Student: How does a binder grip a surface where acidic side chains sit among small hydrophobic ones? Our target is a tyrosine-protein phosphatase from Bacillales, and the binder is a nanobody.

Target sequence: MIDIHCHILPGIDDGAKNIEDSLNMARAAVKQGIHTIIATPHHQNSKYLNPKEDILLKVSELNEAIQEENISITILPGQETRIYGEILEDYNNNEILPLNHSNYLFIELPSGHVPRYTQQLLYDIQLQGLIPIIVHPERNQEIIERPEILFQFVEKGALTQVTAASISGAFGKKIKEFSFQLIDASLTHFLASDAHNISNRNFKVVEAFDLVEKRYGVDTVDMFLENAEYLVSGKSVFKDIPTKVKRKKILGIF

Starting nanobody: EVQLVESGGGLVQPGGSLRLSCAASGFKFRFYFMAWFRQAPGKEREGVSGIQPAVGITYYADSVKGRFTISSDNAKNTVYLQMNSLRPEDTAVYYCARLRVVDGWGTASGSVRYWGKGTLVTVSS

Predicted structure:
């Protein structure tokens, strides 16, 4: 399978610390049945600045180390860009890297809120011929409280990516249940690891896909797996018509 | 709706050959780890060989290395097991399996998501 969201590049963000950690993550990914990773280091999140050219160099170096170690995996270039007003200016200045040089662009929201300019920026991104992917919307507190915000973004052409650890329950029951609500409503289009290490932020993709298969059947699993292939190939992904997230039942208060 | 159908079992003399086939349906074949398991009378099921069809990576139990070859035809959604230099200890029911997207084709049978019906291989003079 293809994992489109992983912090595997050594020493450039809160993921792999060094090349040895990167190689151990690559070996763990192979055991999960992953043969291709899009490396997506943090960019513009107040702690990390990882422009396109730095990422491309690190990806090339990691692939060389992987080949020397005979690990059966390929690393592709990508970037997890925190939302900010100048994204399109910096894209035109060759600093922003869509996933595998495609038109698919990862956008990370702050954990606590959705910036008021988000809807306009997502529209402007699409006018440039890019397709915005909102990463882990299930971990944004304002979206959890007001999921209509995400519905509006998806209705207007944005895609989303749910985290394997969210589905597996590693971030608690609230985020797990909301992740299933996003699948129910056709508000998420990719499932990826967001792995940072082989311990507390590991891949979890096997457990997550097992839960998705048990709950929704193999066709839903195959949709997520095919969408990752389409993304890498620069093709259009499958998406159903989105619906609104259903409100929580009041009866559970008793 | 997931189905695995094995064929190609039979009676063969020691040193002979058989080719097993597993026709898969109801899922996107290329995404899943596919394996052959076998169960001899009175024994537990054991892993024989595995394949990742998307990338063509193959795995073998030590007892069959150099004698058995696993392959796939992704256009036909079919896994093959070519068994050469057969021995009496290879006598078993052979099962096609689709694993959860998990790490080990050689793990206990409890890690298998879907089983085929099995096909009997008998190696005797």
């Amino acid at each position: 399978m293809i994992d489109i969201h992983c912090h595997i590049l050594p020493g450039i963000d809160d993921g792999a610390k060094n090349i040895e950690d990167s190689l151990n993550m690559a070996r763990a990914a192979v055991k999960q049945g992953i043969h291709t990773i899009i490396a997506t280091p943090h960019h513009q999140n107040s702690k990390y600045l990882n422009p396109k050219e730095d990422i491309l160099l690190k990806v090339s170096e990691l692939n060389e180390a992987i080949q020397e170690e005979n690990i059966s995996i390929t690393i592709l270039p990508g970037q997890e860009t925190r939302i900010y007003g100048e994204i399109l200016e910096d894209y035109n200045n060759n600093e922003i890297l869509p996933l595998n040089h495609s038109n698919y662009l990862f956008i990370e929201l702050p954990s606590g809120h959705v910036p008021r300019y988000t809807q306009q920026l997502l529209y402007d991104i699409q006018l440039q011929g890019l397709i915005p992917i909102i990463v882990h919307p299930e971990r944004n507190q304002e979206i959890i409280e007001r999921p209509e915000i995400l519905f509006q973004f998806v209705e207007k052409g944005a895609l989303t990516q749910v985290t394997a650890a969210s589905i597996s329950g590693a971030f608690g029951k609230k985020i797990k249940e909301f992740s299933f609500q996003l699948i129910d409503a056709s508000l998420t289009h990719f499932l990826a690891s967001d792995a940072h290490n082989i311990s507390n932020r590991n891949f979890k993709v096997v457990e997550a896909f097992d839960l998705v298969e048990k709950r929704y059947g193999v066709d839903t699993v195959d949709m997520f797996l095919e969408n990752a292939e389409y993304l890498v190939s620069g093709k259009s992904v499958f998406k159903d018509i989105p619906t609104k997230v259903k409100r929580k039942k009041i009866l559970g208060i008793f | 709706e997931v189905q695995l159908v094995e064929s190609g079992g039979g009676l063969v003399q020691p040193g002979g050959s058989l080719r097993l086939s597993c026709a898969a349906s109801g899922f996107k074949f290329r995404f899943y780890f596919m394996a052959w398991f076998r169960q001899a009378p009175g024994k537990e099921r054991e892993g024989v060989s595995g394949i990742q069809p998307a990338v063509g990576i193959t795995y073998y139990a030590d007892s069959v290395k150099g004698r058995f070859t696993i392959s796939s035809d992704n256009a036909k959604n079919t896994v093959y097991l070519q068994m050469n230099s057969l021995r009496p200890e290879d006598t078993a029911v052979y099962y096609c399996a689709r694993l959860r997207v998990v790490d080990g084709w050689g793990t206990a049978s409890g890690s298998v998501r879907y089983w085929g019906k099995g096909t009997l291989v008998t190696v005797s003079s």

Tutor: It has to cover the nonpolar spots without leaving carboxylates stripped of water and unpaired. Every structure and outcome here comes from a model, not an experiment. Numbering runs sequentially along each chain rather than by an antibody scheme. Each round alters the parent, the best design so far; changed residues are the binder's, and their contact partners are the target's.

Student: We begin with Phe31 to Leu in CDR1 and Ile57 to Thr in CDR2. Phe31 lies against Leu225, Glu226 and Glu229, while Ile57 grazes Ser72.

Tutor: Computed binding is about the same, so the parent stays. Leu31 keeps those partners and adds Asp222, while Thr57 makes no lasting contact. An aromatic ring seems unnecessary at 31.

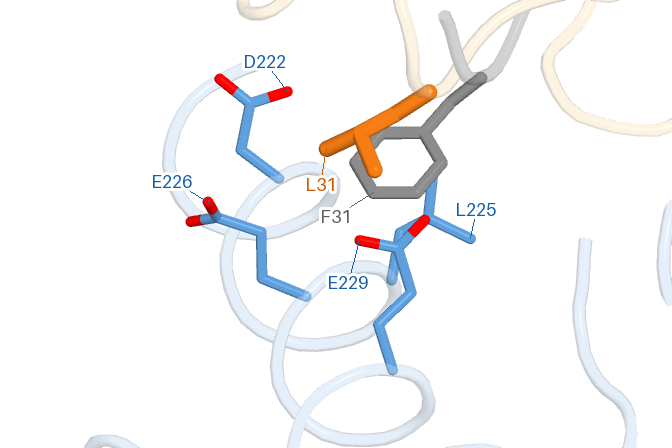
Phe31 to Leu beside Asp222, Leu225, Glu226 and Glu229, with the old side chain gray, the new one orange and target residues blue. Dashes in these pictures mark polar contacts in a single prediction; the text follows the consensus of the predictions, so the two can differ.

Student: What about Phe31 to Asn, Ile57 to Thr, and Val101 to Asn in CDR3, where valine touches Val206?

Tutor: That ranks worse. Asn101 hydrogen-bonds to the Lys31 backbone, but Asn31 retains only Leu225, and binder Arg30 loses its salt bridge to Glu226. A small polar residue at 31 may cover this helix poorly.

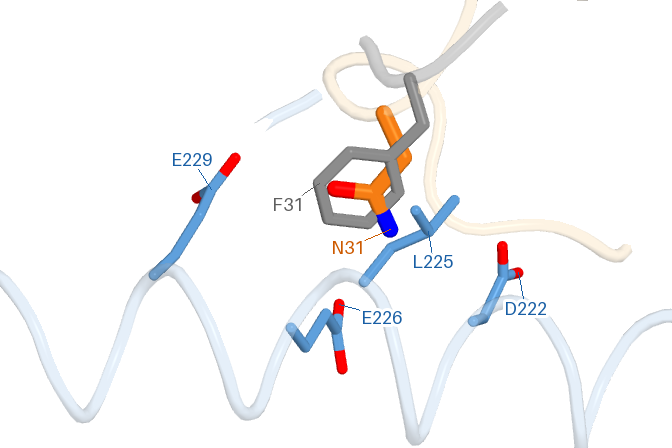
Phe31 to Asn, with target Asp222, Leu225, Glu226 and Glu229.

Student: Next are Phe27 to Val, Tyr32 to Arg and Arg113 to Ser. Phe27 rests on Val218, Tyr32 hydrogen-bonds to Asp222, and Arg113 lies along Glu213 and Lys214.

Tutor: Computed binding goes down. Val27 still meets Val218 and Arg32 pairs with Asp222, but Ser113 loses contact, and binder Lys28 loses its backbone hydrogen bond to Asp222. The new salt bridge apparently cannot cover the losses.

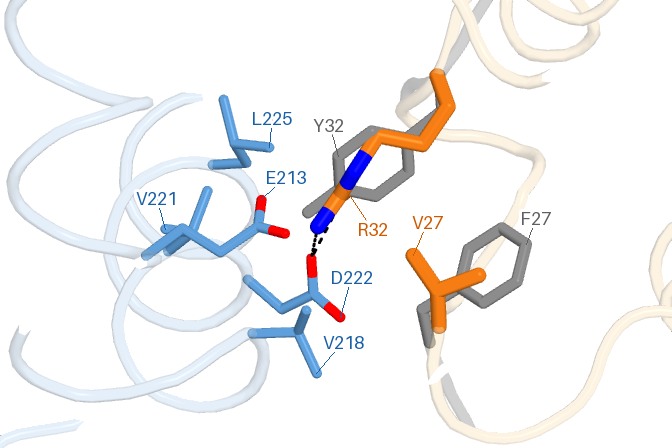
Tyr32 to Arg and Phe27 to Val, near target Val218, Val221 and Asp222.

Student: And Phe27 to His, Ile57 to Lys and Val101 to Phe, at the positions by Val218, Ser72 and Val206?

Tutor: This ranks better and becomes the parent. His27 keeps Val218, and Lys57 has no stable partner. Phe101 spreads across Met1, Val206, Phe209 and Val221. That hydrophobic burial plausibly helps, though the changes are not separated.

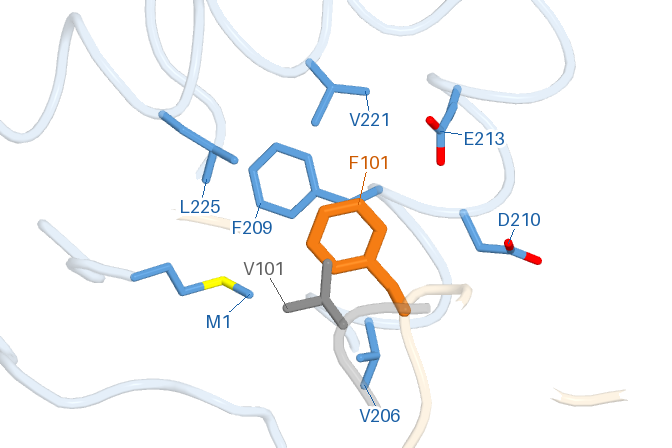
Val101 to Phe, with target Met1, Val206, Phe209 and Val221.

Student: In CDR3, take Arg98 to Tyr, Asp103 to Glu and Arg113 to Glu. Arg98 pairs with Glu213, Asp103 hydrogen-bonds to Gln32, and Arg113 now bridges Asp210 and Glu213.

Tutor: It ranks far worse, and the model cannot place the binder reliably. Removing positive charges and adding a negative one beside these carboxylates is the likely trouble.

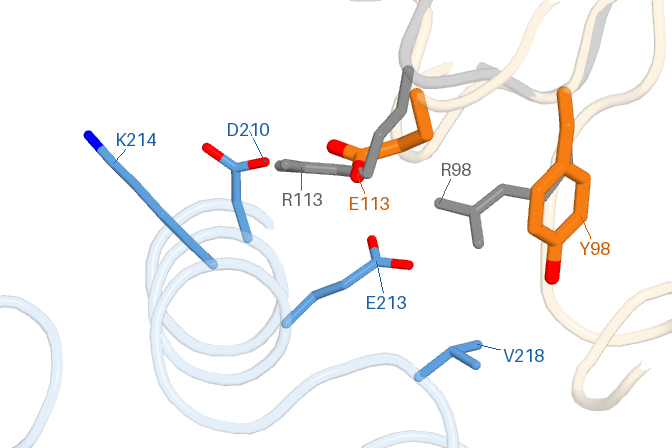
Arg113 to Glu and Arg98 to Tyr near target Asp210 and Glu213, with the variant laid onto the earlier pose.

Student: How about Lys28 to Arg, Tyr32 to His and Phe101 to Asn? Lys28 engages Asp222 and Glu226, Tyr32 touches Val218, Val221 and Asp222, and Phe101 covers the hydrophobic patch.

Tutor: The set is predicted to destabilize the complex greatly, leaving no trustworthy pose. Lost nonpolar surface could contribute, but no single change can be blamed.

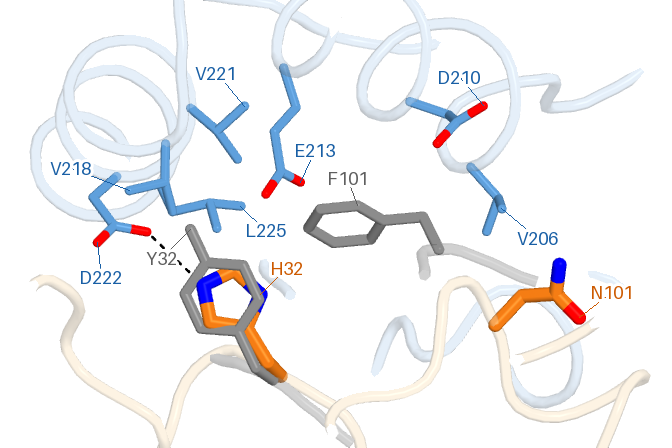
Phe101 to Asn and Tyr32 to His, near target Val206, Val221 and Asp222.

Student: Consider Arg30 to Ile and Tyr32 to Phe. Arg30 pairs with Glu226 and Glu229, and Tyr32 hydrogen-bonds to Asp222.

Tutor: Computed binding goes down sharply, with the binder's placement uncertain. Both changes remove groups that satisfy carboxylates, which probably matters along this acidic helix.

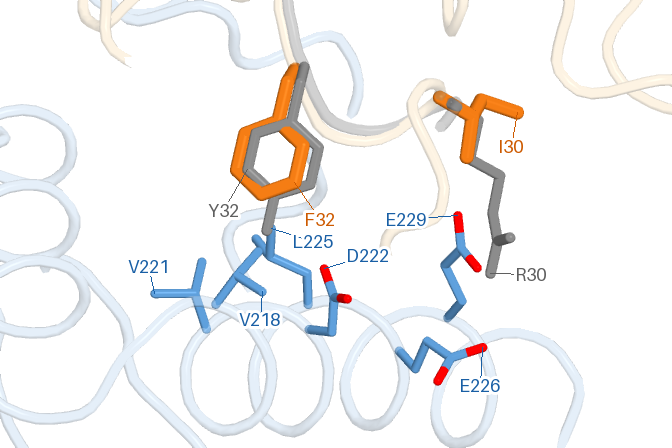
Tyr32 to Phe and Arg30 to Ile near target Asp222, Glu226 and Glu229, with the variant laid onto the earlier pose.

Student: Now Phe31 to Leu, Arg100 to Leu and Phe101 to Gly. Phe31 sits by Leu225, Arg100 pairs with Asp210, and Phe101 lies over Val206 and its neighbors.

Tutor: Computed binding goes up, and all three carry forward. Leu31 adds Asp222, Leu100 settles against Phe209 and Asp210, and Gly101 only brushes the target. In CDR2, Gln52 gains a hydrogen bond to the Gly33 backbone, and Lys57 one to Ser72. Perhaps leucine takes over the hydrophobic role while glycine lets the loop resettle.

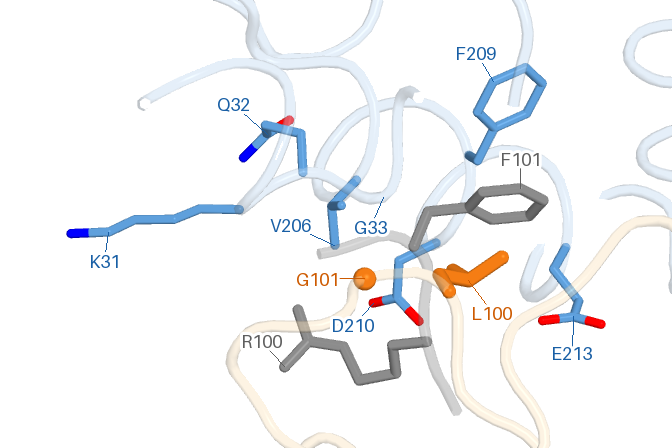
Phe101 to Gly and Arg100 to Leu near target Val206, Phe209 and Asp210, with the old binder laid onto the new pose.

Student: What of His27 to Tyr and Arg113 to Asp? His27 touches Val218, and Arg113 bridges Asp210 and Glu213.

Tutor: The pair ranks far worse. Tyr27 only skims Val218 and Asp222, and Asp113 puts negative charge beside Asp210 and Glu213. Repulsion replacing attraction is a likely cause.

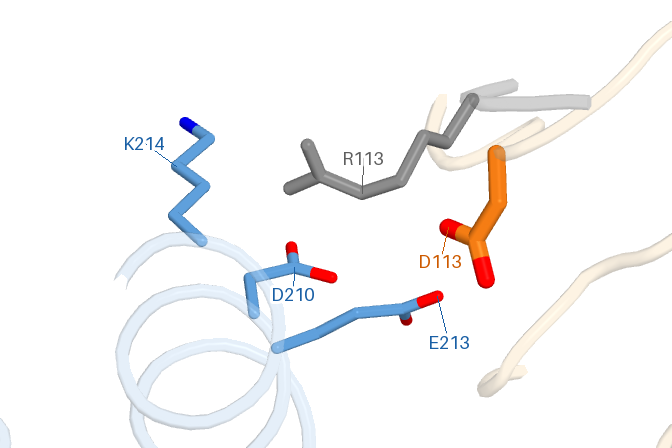
Arg113 to Asp, with target Asp210, Glu213 and Lys214.

Student: Then Tyr32 to Phe with Val102 to Ile? Tyr32 contacts Val221 and Leu225 and hydrogen-bonds to Asp222, including its backbone. Val102 has a backbone-to-backbone hydrogen bond with Lys31.

Tutor: The predicted complex is strongly destabilized. Ile102 preserves its bond and adds packing on Val30 and Lys31. Phe32 keeps Val221 and Leu225 but loses Asp222, making the missing hydroxyl the main suspect.

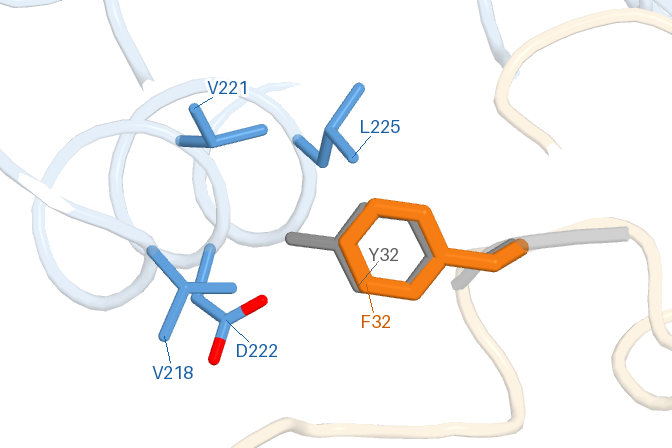
Tyr32 to Phe, with target Val221, Asp222 and Leu225.

Student: Suppose we take Gly101 to Glu, Val102 to Ser and Asp103 to Thr. Gly101 brushes Lys31 through Gly33 and Val206, while the other two bond to Lys31 through their backbones.

Tutor: That ranks worse. Glu101 meets Gln32 and Val206, and Thr103 still touches Lys31, but the backbone bonds disappear. The loop may have shifted out of register.

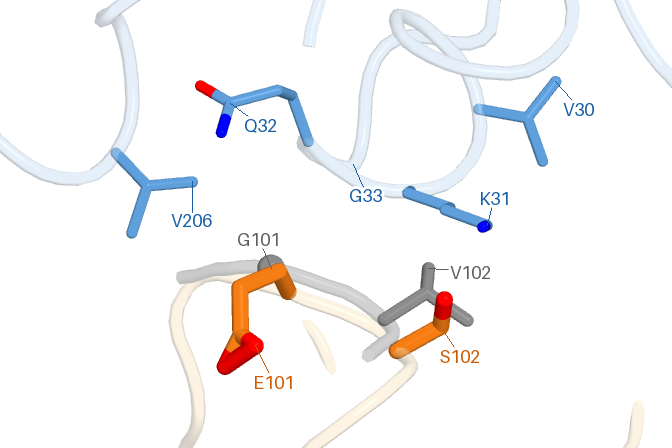
Gly101 to Glu and Val102 to Ser, near target Lys31, Gln32 and Val206.

Student: And Tyr32 to Lys with Lys57 to Ser, the residues hydrogen-bonded to Asp222 and Ser72?

Tutor: Computed binding drops steeply, and no dependable pose emerges. Lysine could pair with Asp222, but probably cannot replace the ring's packing. Shortening residue 57 may also cost something.

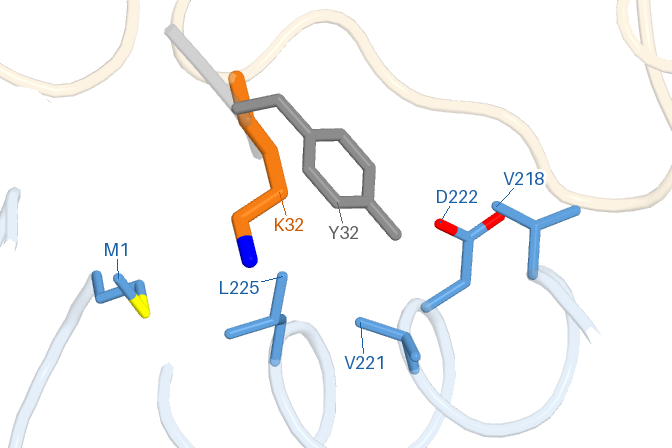
Tyr32 to Lys near target Val221, Asp222 and Leu225, with the variant laid onto the earlier pose.

Student: What happens with Lys28 to Arg, Phe29 to Leu and Gly101 to Phe? Lys28 holds Asp222 and Glu226, Phe29 has no consistent partner, and Gly101 makes only glancing contact.

Tutor: It ranks far worse. Arg28 keeps Glu226 but loses Asp222, and Leu29 stays unengaged. Phe101 reaches just Gln32 and Val206, and binder residues 102 and 103 lose their backbone bonds to Lys31. The ring that suited an earlier parent may not fit beside Leu100.

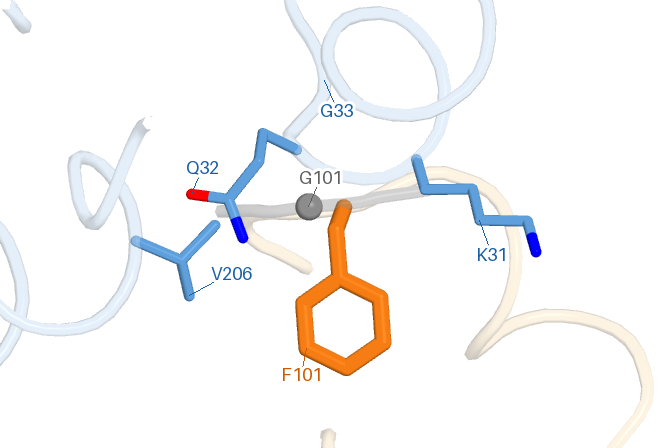
Gly101 to Phe, with target Lys31, Gln32, Gly33 and Val206.

Student: How about His27 to Met, at the Val218 contact, and Ala54 to Ser, where alanine grazes His35 and Glu229?

Tutor: These are predicted to stabilize the complex, and both are kept. Met27 lies against Val218, a reasonable match for a flexible nonpolar chain, and Ser54 hydrogen-bonds to His35. Either could explain the gain.

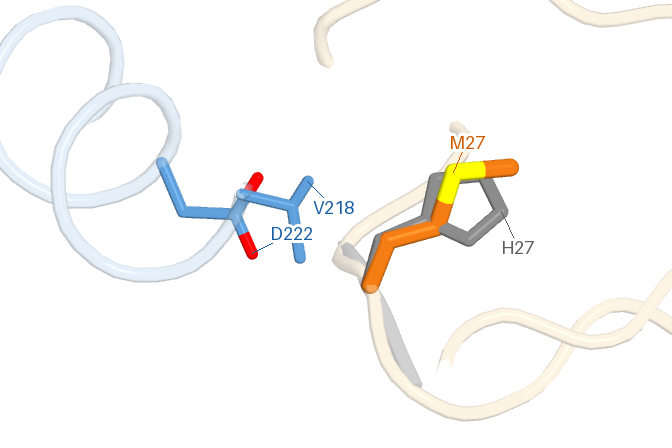
His27 to Met, with target Val218 and Asp222.

Student: Which design is best overall?

Tutor: That one, which ranks far better than the start and has a confidently predicted interface. It carries Met27, Leu31, Ser54, Lys57, Leu100 and Gly101.

Final nanobody: EVQLVESGGGLVQPGGSLRLSCAASGMKFRLYFMAWFRQAPGKEREGVSGIQPSVGKTYYADSVKGRFTISSDNAKNTVYLQMNSLRPEDTAVYYCARLLGVDGWGTASGSVRYWGKGTLVTVSS

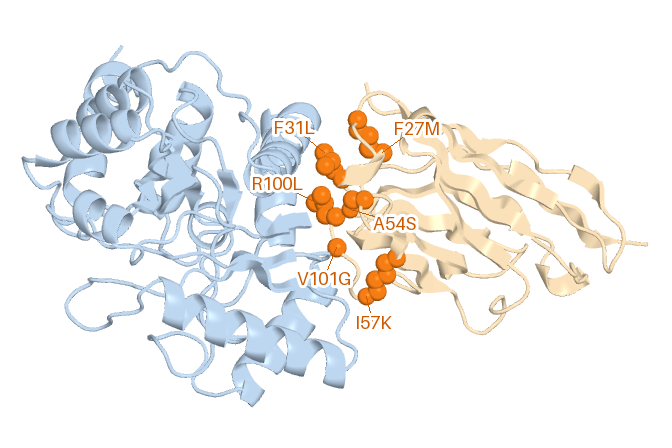
The final complex, with the target pale blue, the binder pale orange and side chains that differ from the start as orange spheres.

Student: So what does this target want?

Tutor: With the caution that changes always come in groups, the predictions favor positive side chains facing the acids: binder Lys28 and Arg30 toward target Glu226 and Glu229, and Arg98 and Arg113 toward target Asp210 and Glu213. Between them, binder Tyr32 offers a ring to Val221 and Leu225 and a hydroxyl to Asp222. Nonpolar Met27, Leu31 and Leu100 cover target Val218, Leu225 and Phe209. At the edge, binder Gln52, Ser54 and Lys57 supply hydrogen bonds, while Gly101 goes with a loop whose backbone pairs with target Lys31.

The predictions argue against replacing Tyr32, swapping Lys28 for arginine, putting an acid at 113, or adding bulk at 101 once Leu100 is in place.